The site examined on this DUF4174 domain-containing protein, from the Rhizobium/Agrobacterium group, posed a problem of mixed chemistry. Acidic and basic side chains lay among nonpolar ones, across a strand and its neighbouring loops, so a binder had to cover hydrophobic surface without leaving charged groups buried and unpaired. All structures and binding outcomes reported here were computed, and none was measured.

Target sequence: MLKSLTAEIFGVDVDPRHGGASLADFEWRYRVLVIFPDSPNIEATRQASLLLAEADGLRERDLVVLEIGQTDVRVLFGPDEDLNPYAIRYDLDVADGFFSLLLVGKDGSVKIRSDEVVPCSTIFSLIDQKSAADRRVAN

Starting binder sequence: SEEAEKKAERYQEALARAFQRLLRGAGNPDFDEDDFIVDLRYFLSILRKYREFLREVKKEEEQQ

Here is the predicted structure of the unmutated complex.
């Protein structure tokens, strides 16, 4: 009943996907950092440089780093996968022409969504803090 | 100007997408509230930048 009422009010069958199907190959194995370049590509270059300088920290946390171009996806860190940039933009609700950094958790949900460059320490602290909280709940 | 109009349209599209994501999250009671707040903060950040952009365009037009 409540889902039916919500669909009538908003006019849609709302089912927000956790990171969408376009990143499903990474789900439950990897956390995914997704860079959407700006124009000009200043912020994306800065974000990528900051992340790649901390490769050990990325590896320890099962992180993949992707840069989503207009027609391609570059895997900056992590295993190569056949990825669709248009599907990723659609699934993550990202418009063209703006810099964005997203962190998609292993469960497919978006844990960071920022229109500004995010320091590695902020990303790592969030991941480490979330993992500790999950252990407490499970206990 | 035509350049300003195109940039405003990009902001409007970004805001529309961010807002539609908020509606989808609001309509799902199992959606984590912390995840909703992440999306809400992003929407507000884009909105603030859009409003500042509009103020700059208005100032430029008044100076012409």

The starting design was a 64-residue minibinder with two helices. From the first, Arg10, Tyr11 and Ala14 packed against target Phe98, while Arg17, Arg21 and Arg24 met the loop around target Asp93. The second helix ran along the target from Lys111 to Asp115. Each variant was built on and compared with the reference, meaning the best design up to that point.

A14V ranked about the same as the starting design and was not retained. Valine, like alanine, rested against target Phe98. Nearby, binder Arg17 gained a salt bridge to target Asp93 and binder Ile46 reached Phe98, but binder Arg21 stopped packing on Asp93 and binder Tyr42 lost its hydrogen bond to target Ser100. These changes may have offset one another.

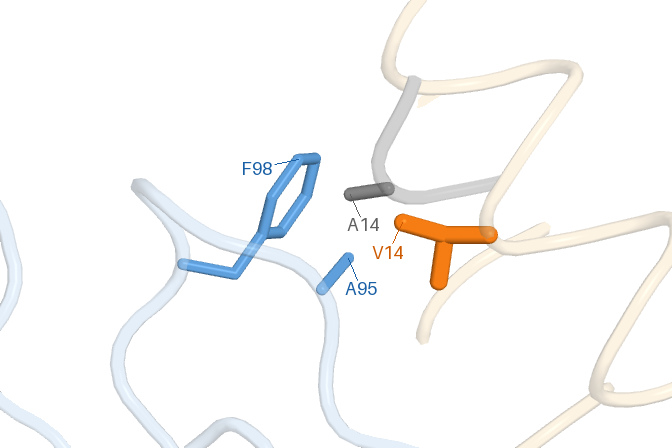
A14V is shown with target Ala95 and Phe98, with the old side chain in gray, the new one in orange and target residues in blue, as in all close-ups. In every panel, a dashed line is a polar contact in that particular model; the text counts only contacts that most of the models share.

R17M was predicted to bind more tightly and became the reference. Methionine, in the first helix, covered the same target residues as arginine had: Asp93, Val94 and Ala95. The contacts therefore did not explain the gain. Plausibly, an uncharged chain suited the nonpolar valine and alanine better, while binder Arg21 and Arg24 already supplied positive charge for Asp93.

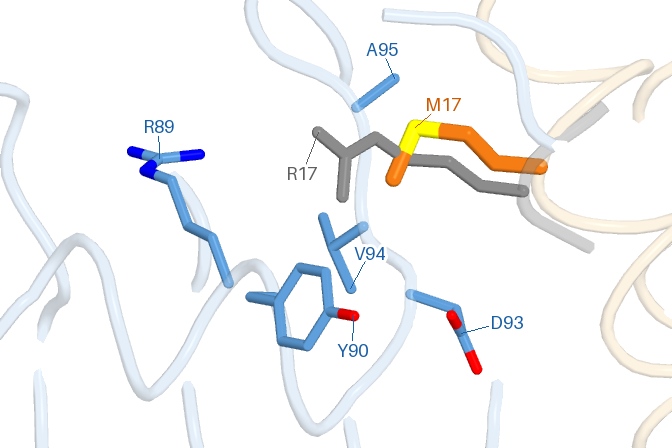
R17M is shown with target Arg89, Tyr90, Asp93, Val94 and Ala95.

The combination of K7R, R10L and Y42F left the ranking essentially unchanged and was set aside. Binder Lys7 had made no steady contact, whereas arginine hydrogen-bonded to the backbone of target Gly97 and packed on Phe98. Leu10 kept the contact with Phe98. Phe42 still lay on target Arg113, Ser114 and Asp115, but had no hydroxyl for Ser100. The pose shifted, breaking the salt bridges from binder Asp35 to target Lys111 and from binder Lys49 to target Glu116.

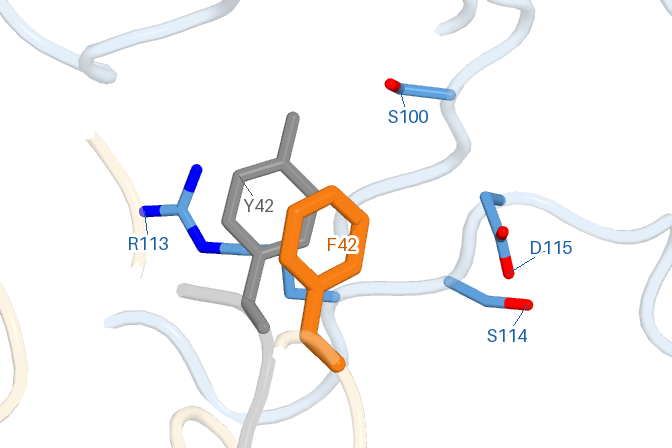
Y42F is shown with target Ser100, Arg113, Ser114 and Asp115.

Y42F alone ranked far worse, and no binding pose could be modelled with confidence. Removing the hydroxyl from this second-helix residue ruled out the hydrogen bond to target Ser100. That loss was an incomplete explanation, since the A14V variant and the triple variant had both lacked the bond without falling in rank. The effect of phenylalanine evidently depended on the residues around it.

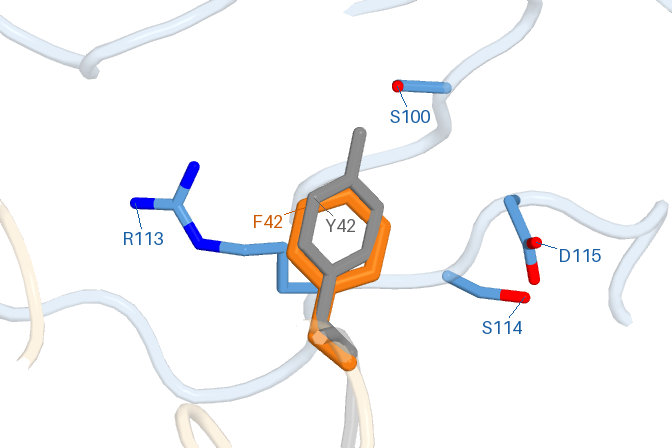
Y42F is shown with target Ser100, Arg113, Ser114 and Asp115, with the variant laid onto the earlier design's pose.

L23E was predicted to be harmful. In the reference, Leu23 of the first helix packed on target Leu5, but glutamate found no steady partner, as might be expected of a charge offered to a nonpolar side chain. The pose also moved: binder Asp35 lost its salt bridge to target Lys111, and binder Val38 left target Lys111 and Ile112. Leucine was kept.

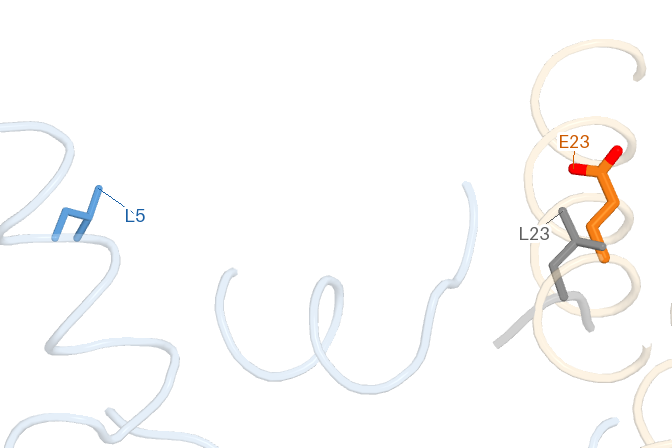
L23E is shown with target Leu5.

Together, R10L, Y42F and I46M were expected to help, and all three entered the reference. Ile46 of the second helix had touched only target Asp115, while methionine also reached Phe98, the ring on which binder Leu10 packed. Phe42 retained its packing from target Arg113 to Asp115, without the bond to Ser100. In the shifted pose, binder Arg21 gained a hydrogen bond to the backbone of target Asp93, although the salt bridges to target Lys111 and Glu116 were lost. More nonpolar cover around Phe98 may have outweighed those losses, but no mutation could be credited individually.

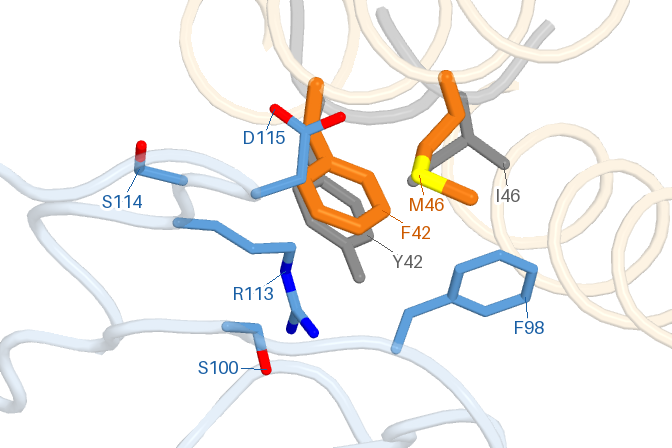
Y42F and I46M are shown with target Phe98, Ser100, Arg113, Ser114 and Asp115.

A variant carrying Y11M, A14L and V38W ranked far worse and yielded no reliable pose. Binder Tyr11 and Ala14 had both packed on target Phe98, and binder Val38 had sat against the target strand at Lys111, Ile112 and Arg113. The mutations removed an aromatic ring and enlarged two small interface residues. Crowding was a possible cause, though the responsible position could not be identified.

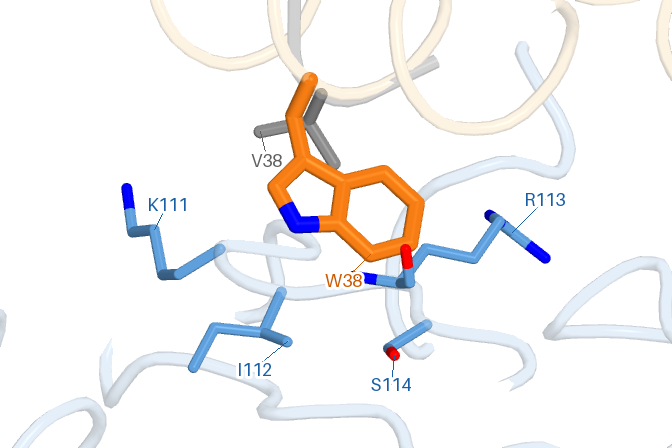
V38W is shown with target Lys111, Ile112, Arg113 and Ser114, with the variant laid onto the earlier design's pose.

With L10I, F31Y and M46F, the design was predicted to bind much more weakly. Ile10 still met target Phe98, Phe46 still met target Phe98 and Asp115, and binder loop residue 31 made no steady contact in either form. Only the hydrogen bond from binder Arg21 to the backbone of target Asp93 disappeared, which seemed little for so large a decline. The β-branched isoleucine or the rigid phenylalanine may have fitted less well than the side chain it replaced.

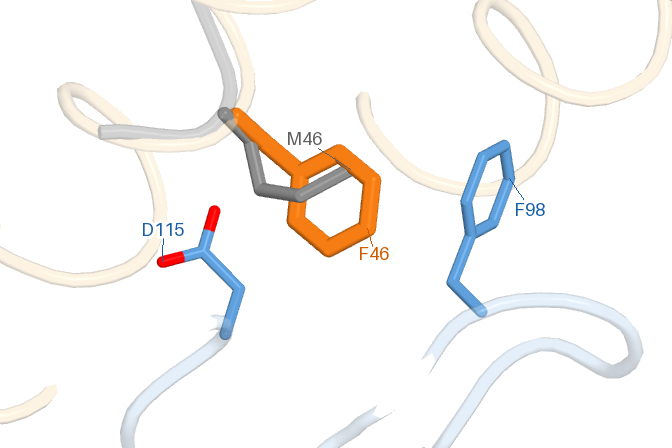
M46F is shown with target Phe98 and Asp115.

Y11P, A14G and D35H in combination were expected to hurt severely, and the complex was no longer confidently predicted. Binder Asp35 had only grazed target Val110, whereas Tyr11 and Ala14 had packed on target Phe98. Proline lacks the amide hydrogen needed within a helix, and glycine makes the backbone more flexible. The pair could have disrupted the first helix as well as removing its packing, although the histidine was not tested separately.

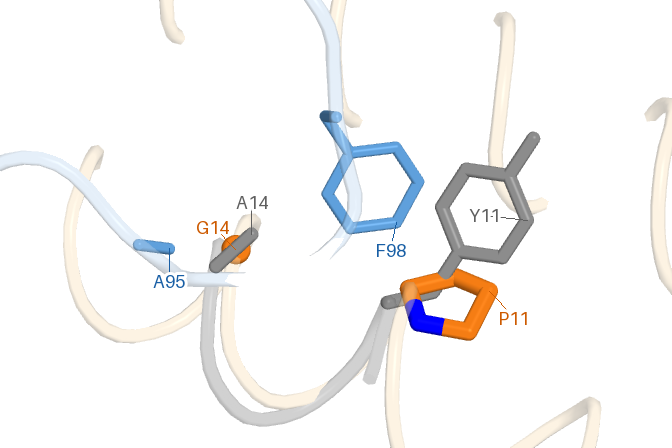
A14G and Y11P are shown with target Ala95 and Phe98, with the variant laid onto the earlier design's pose.

M46S ranked far below the reference, with no dependable pose. Binder Met46 had spanned target Phe98 and Asp115. Serine was probably too short and polar to fill that space or to cover the aromatic ring.

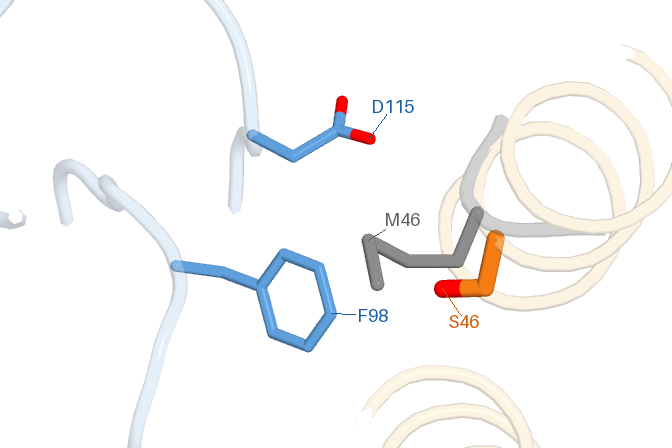
M46S is shown with target Phe98 and Asp115, with the variant laid onto the earlier design's pose.

M46Y was also predicted to be very harmful. Tyrosine kept the contacts with target Phe98 and Asp115, but binder Arg21 ceased to pack on target Asp93, and binder Val38 on target Lys111. A bulky ring may have disturbed the seating of both helices. Together with the serine and phenylalanine variants, this suggested that position 46 suited an aliphatic chain of intermediate size.

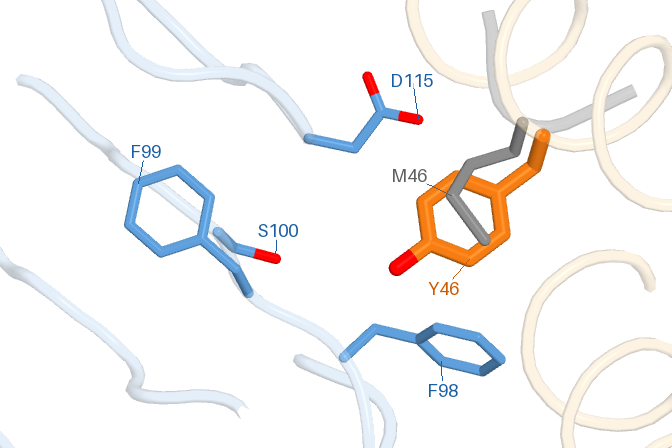
M46Y is shown with target Phe98, Phe99, Ser100 and Asp115.

M17S was predicted to weaken binding, so methionine stayed. Serine formed a hydrogen bond to target Asp93 but gave up the packing across Asp93, Val94 and Ala95. Elsewhere, binder Asp35 came to rest against the target's own Arg17. The new contacts apparently did not compensate, consistent with the view that binder position 17 served mainly to cover nonpolar surface.

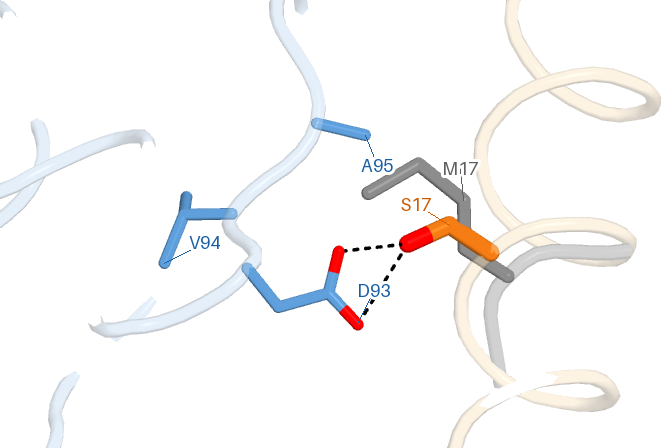
M17S is shown with target Asp93, Val94 and Ala95.

K7V ranked much worse and left the binding pose uncertain. Binder Lys7 had made only marginal contact with target Gly97 and Phe98, so lost packing did not readily account for the size of the effect. Valine's shorter reach, lack of charge and lower helix propensity were all possible contributors.

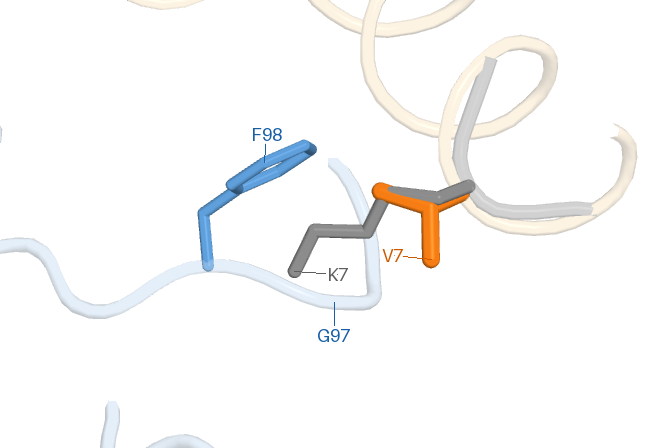
K7V is shown with target Gly97 and Phe98, with the variant laid onto the earlier design's pose.

Pairing G25D with K49M was expected to hurt greatly, and again no credible pose emerged. Binder Gly25 had no steady target contact. Binder Lys49, in the second helix, had packed on target Asp115 and Glu116, forming a salt bridge with Asp115 and a hydrogen bond to its backbone. Methionine could supply neither polar interaction, which made it the likelier cause, although aspartate might also have disturbed the end of the first helix.

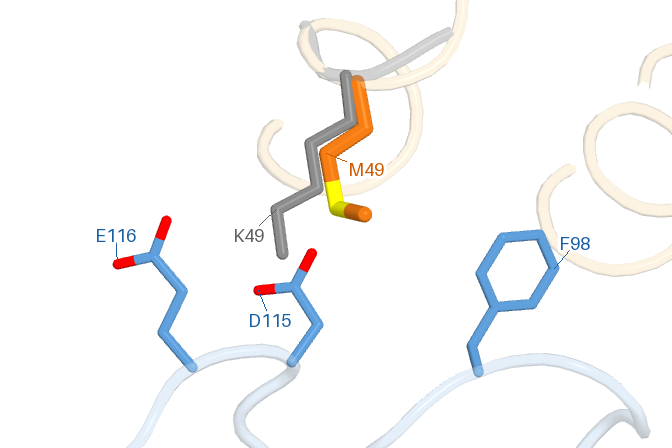
K49M is shown with target Phe98, Asp115 and Glu116, with the variant laid onto the earlier design's pose.

K7R with D39E was predicted to bind more tightly, and both were carried forward. Where lysine had scarcely reached, binder Arg7 hydrogen-bonded to the backbone of target Gly97 and packed on Phe98. Binder Glu39, one methylene longer than aspartate, preserved the salt bridge to target Arg113 and added packing against it. Each mutation kept its charge while extending its reach, but their separate contributions were not resolved.

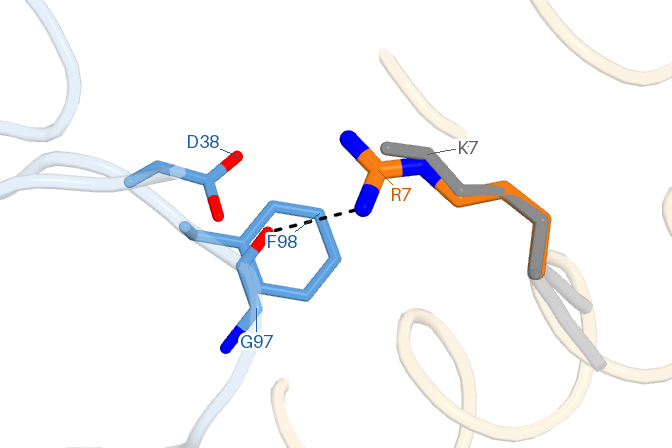
K7R is shown with target Asp38, Gly97 and Phe98.

E39F ranked far worse than the new reference and could not be placed on the target with confidence. Both aspartate and glutamate at this binder position had paired with target Arg113. Although aromatic rings can stack on arginine, the result suggested that the negative charge was needed here, or that the ring did not fit.

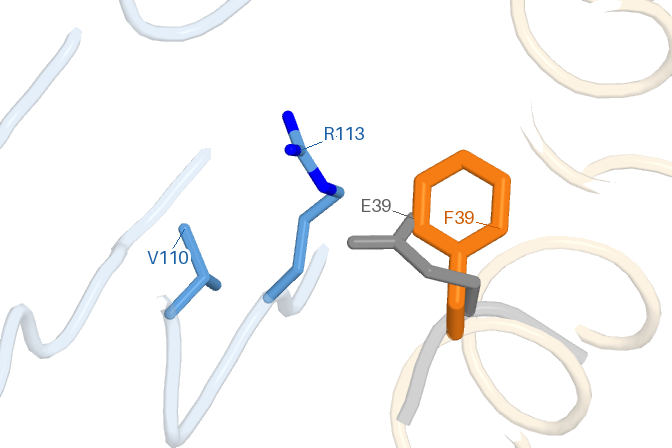
E39F is shown with target Val110 and Arg113, with the variant laid onto the earlier design's pose.

E5R was predicted to be harmless but offered no advantage, and it was not adopted. Neither side chain at this early position in the first helix made steady contact with the target, which probably explained why reversing the charge mattered so little.

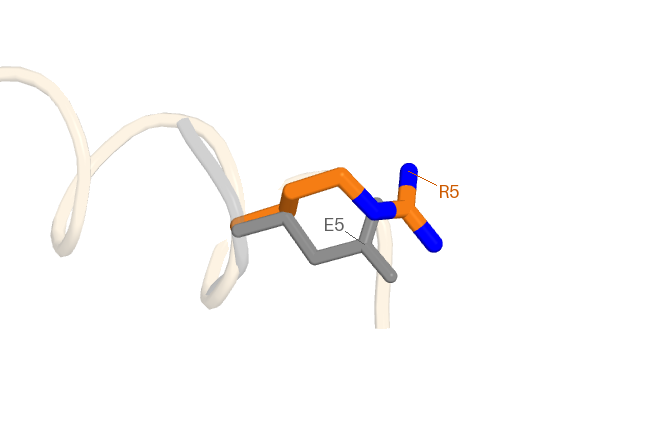
E5R is shown alone, since no target residue was close enough to be drawn.

The best design overall carried K7R, R10L, R17M, D39E, Y42F and I46M. It ranked far better than the starting design, and its interface was predicted with confidence.

Final binder sequence: SEEAEKRAELYQEALAMAFQRLLRGAGNPDFDEDDFIVELRFFLSMLRKYREFLREVKKEEEQQ

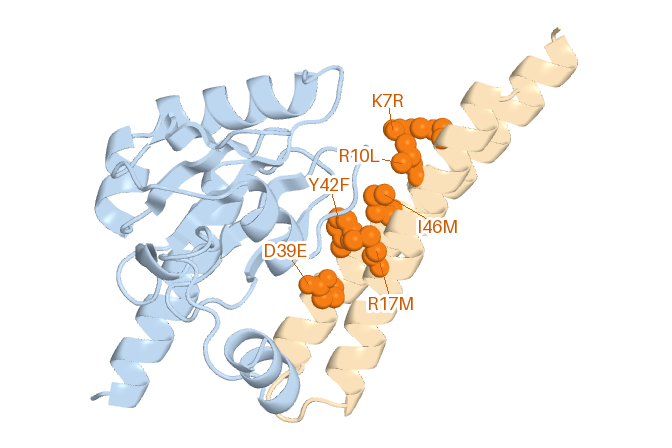
The whole final complex is shown with the target in pale blue, the binder in pale orange and the side chains that differ from the start as orange spheres.

Overall, the predictions favored a nonpolar cluster around target Phe98, made of binder Leu10, Tyr11, Ala14 and Met46, with Arg7 reaching the adjacent Gly97 backbone. They also favored methionine at binder position 17, covering target Asp93 to Ala95, and retained the compact Val38 against the target strand. Binder Phe42 lay along target Arg113 to Asp115, but was tolerated only alongside other mutations that included R10L. Complementary polar groups bordered this packing: binder Arg21 and Arg24 met target Asp93, an acidic residue at binder position 39 met target Arg113, and binder Ser45 and Lys49 met target Asp115.

The predictions disfavored serine or an aromatic ring at binder position 46, serine at 17, valine at 7, glutamate at 23 and phenylalanine at 39. On the less direct evidence of combined mutations, they also argued against helix-breaking residues at 11 and 14, added bulk at 14 and 38 together, and loss of the positive charge at 49. The modelled site was best served by flexible nonpolar side chains over its hydrophobic patches and long, oppositely charged side chains at its charged residues.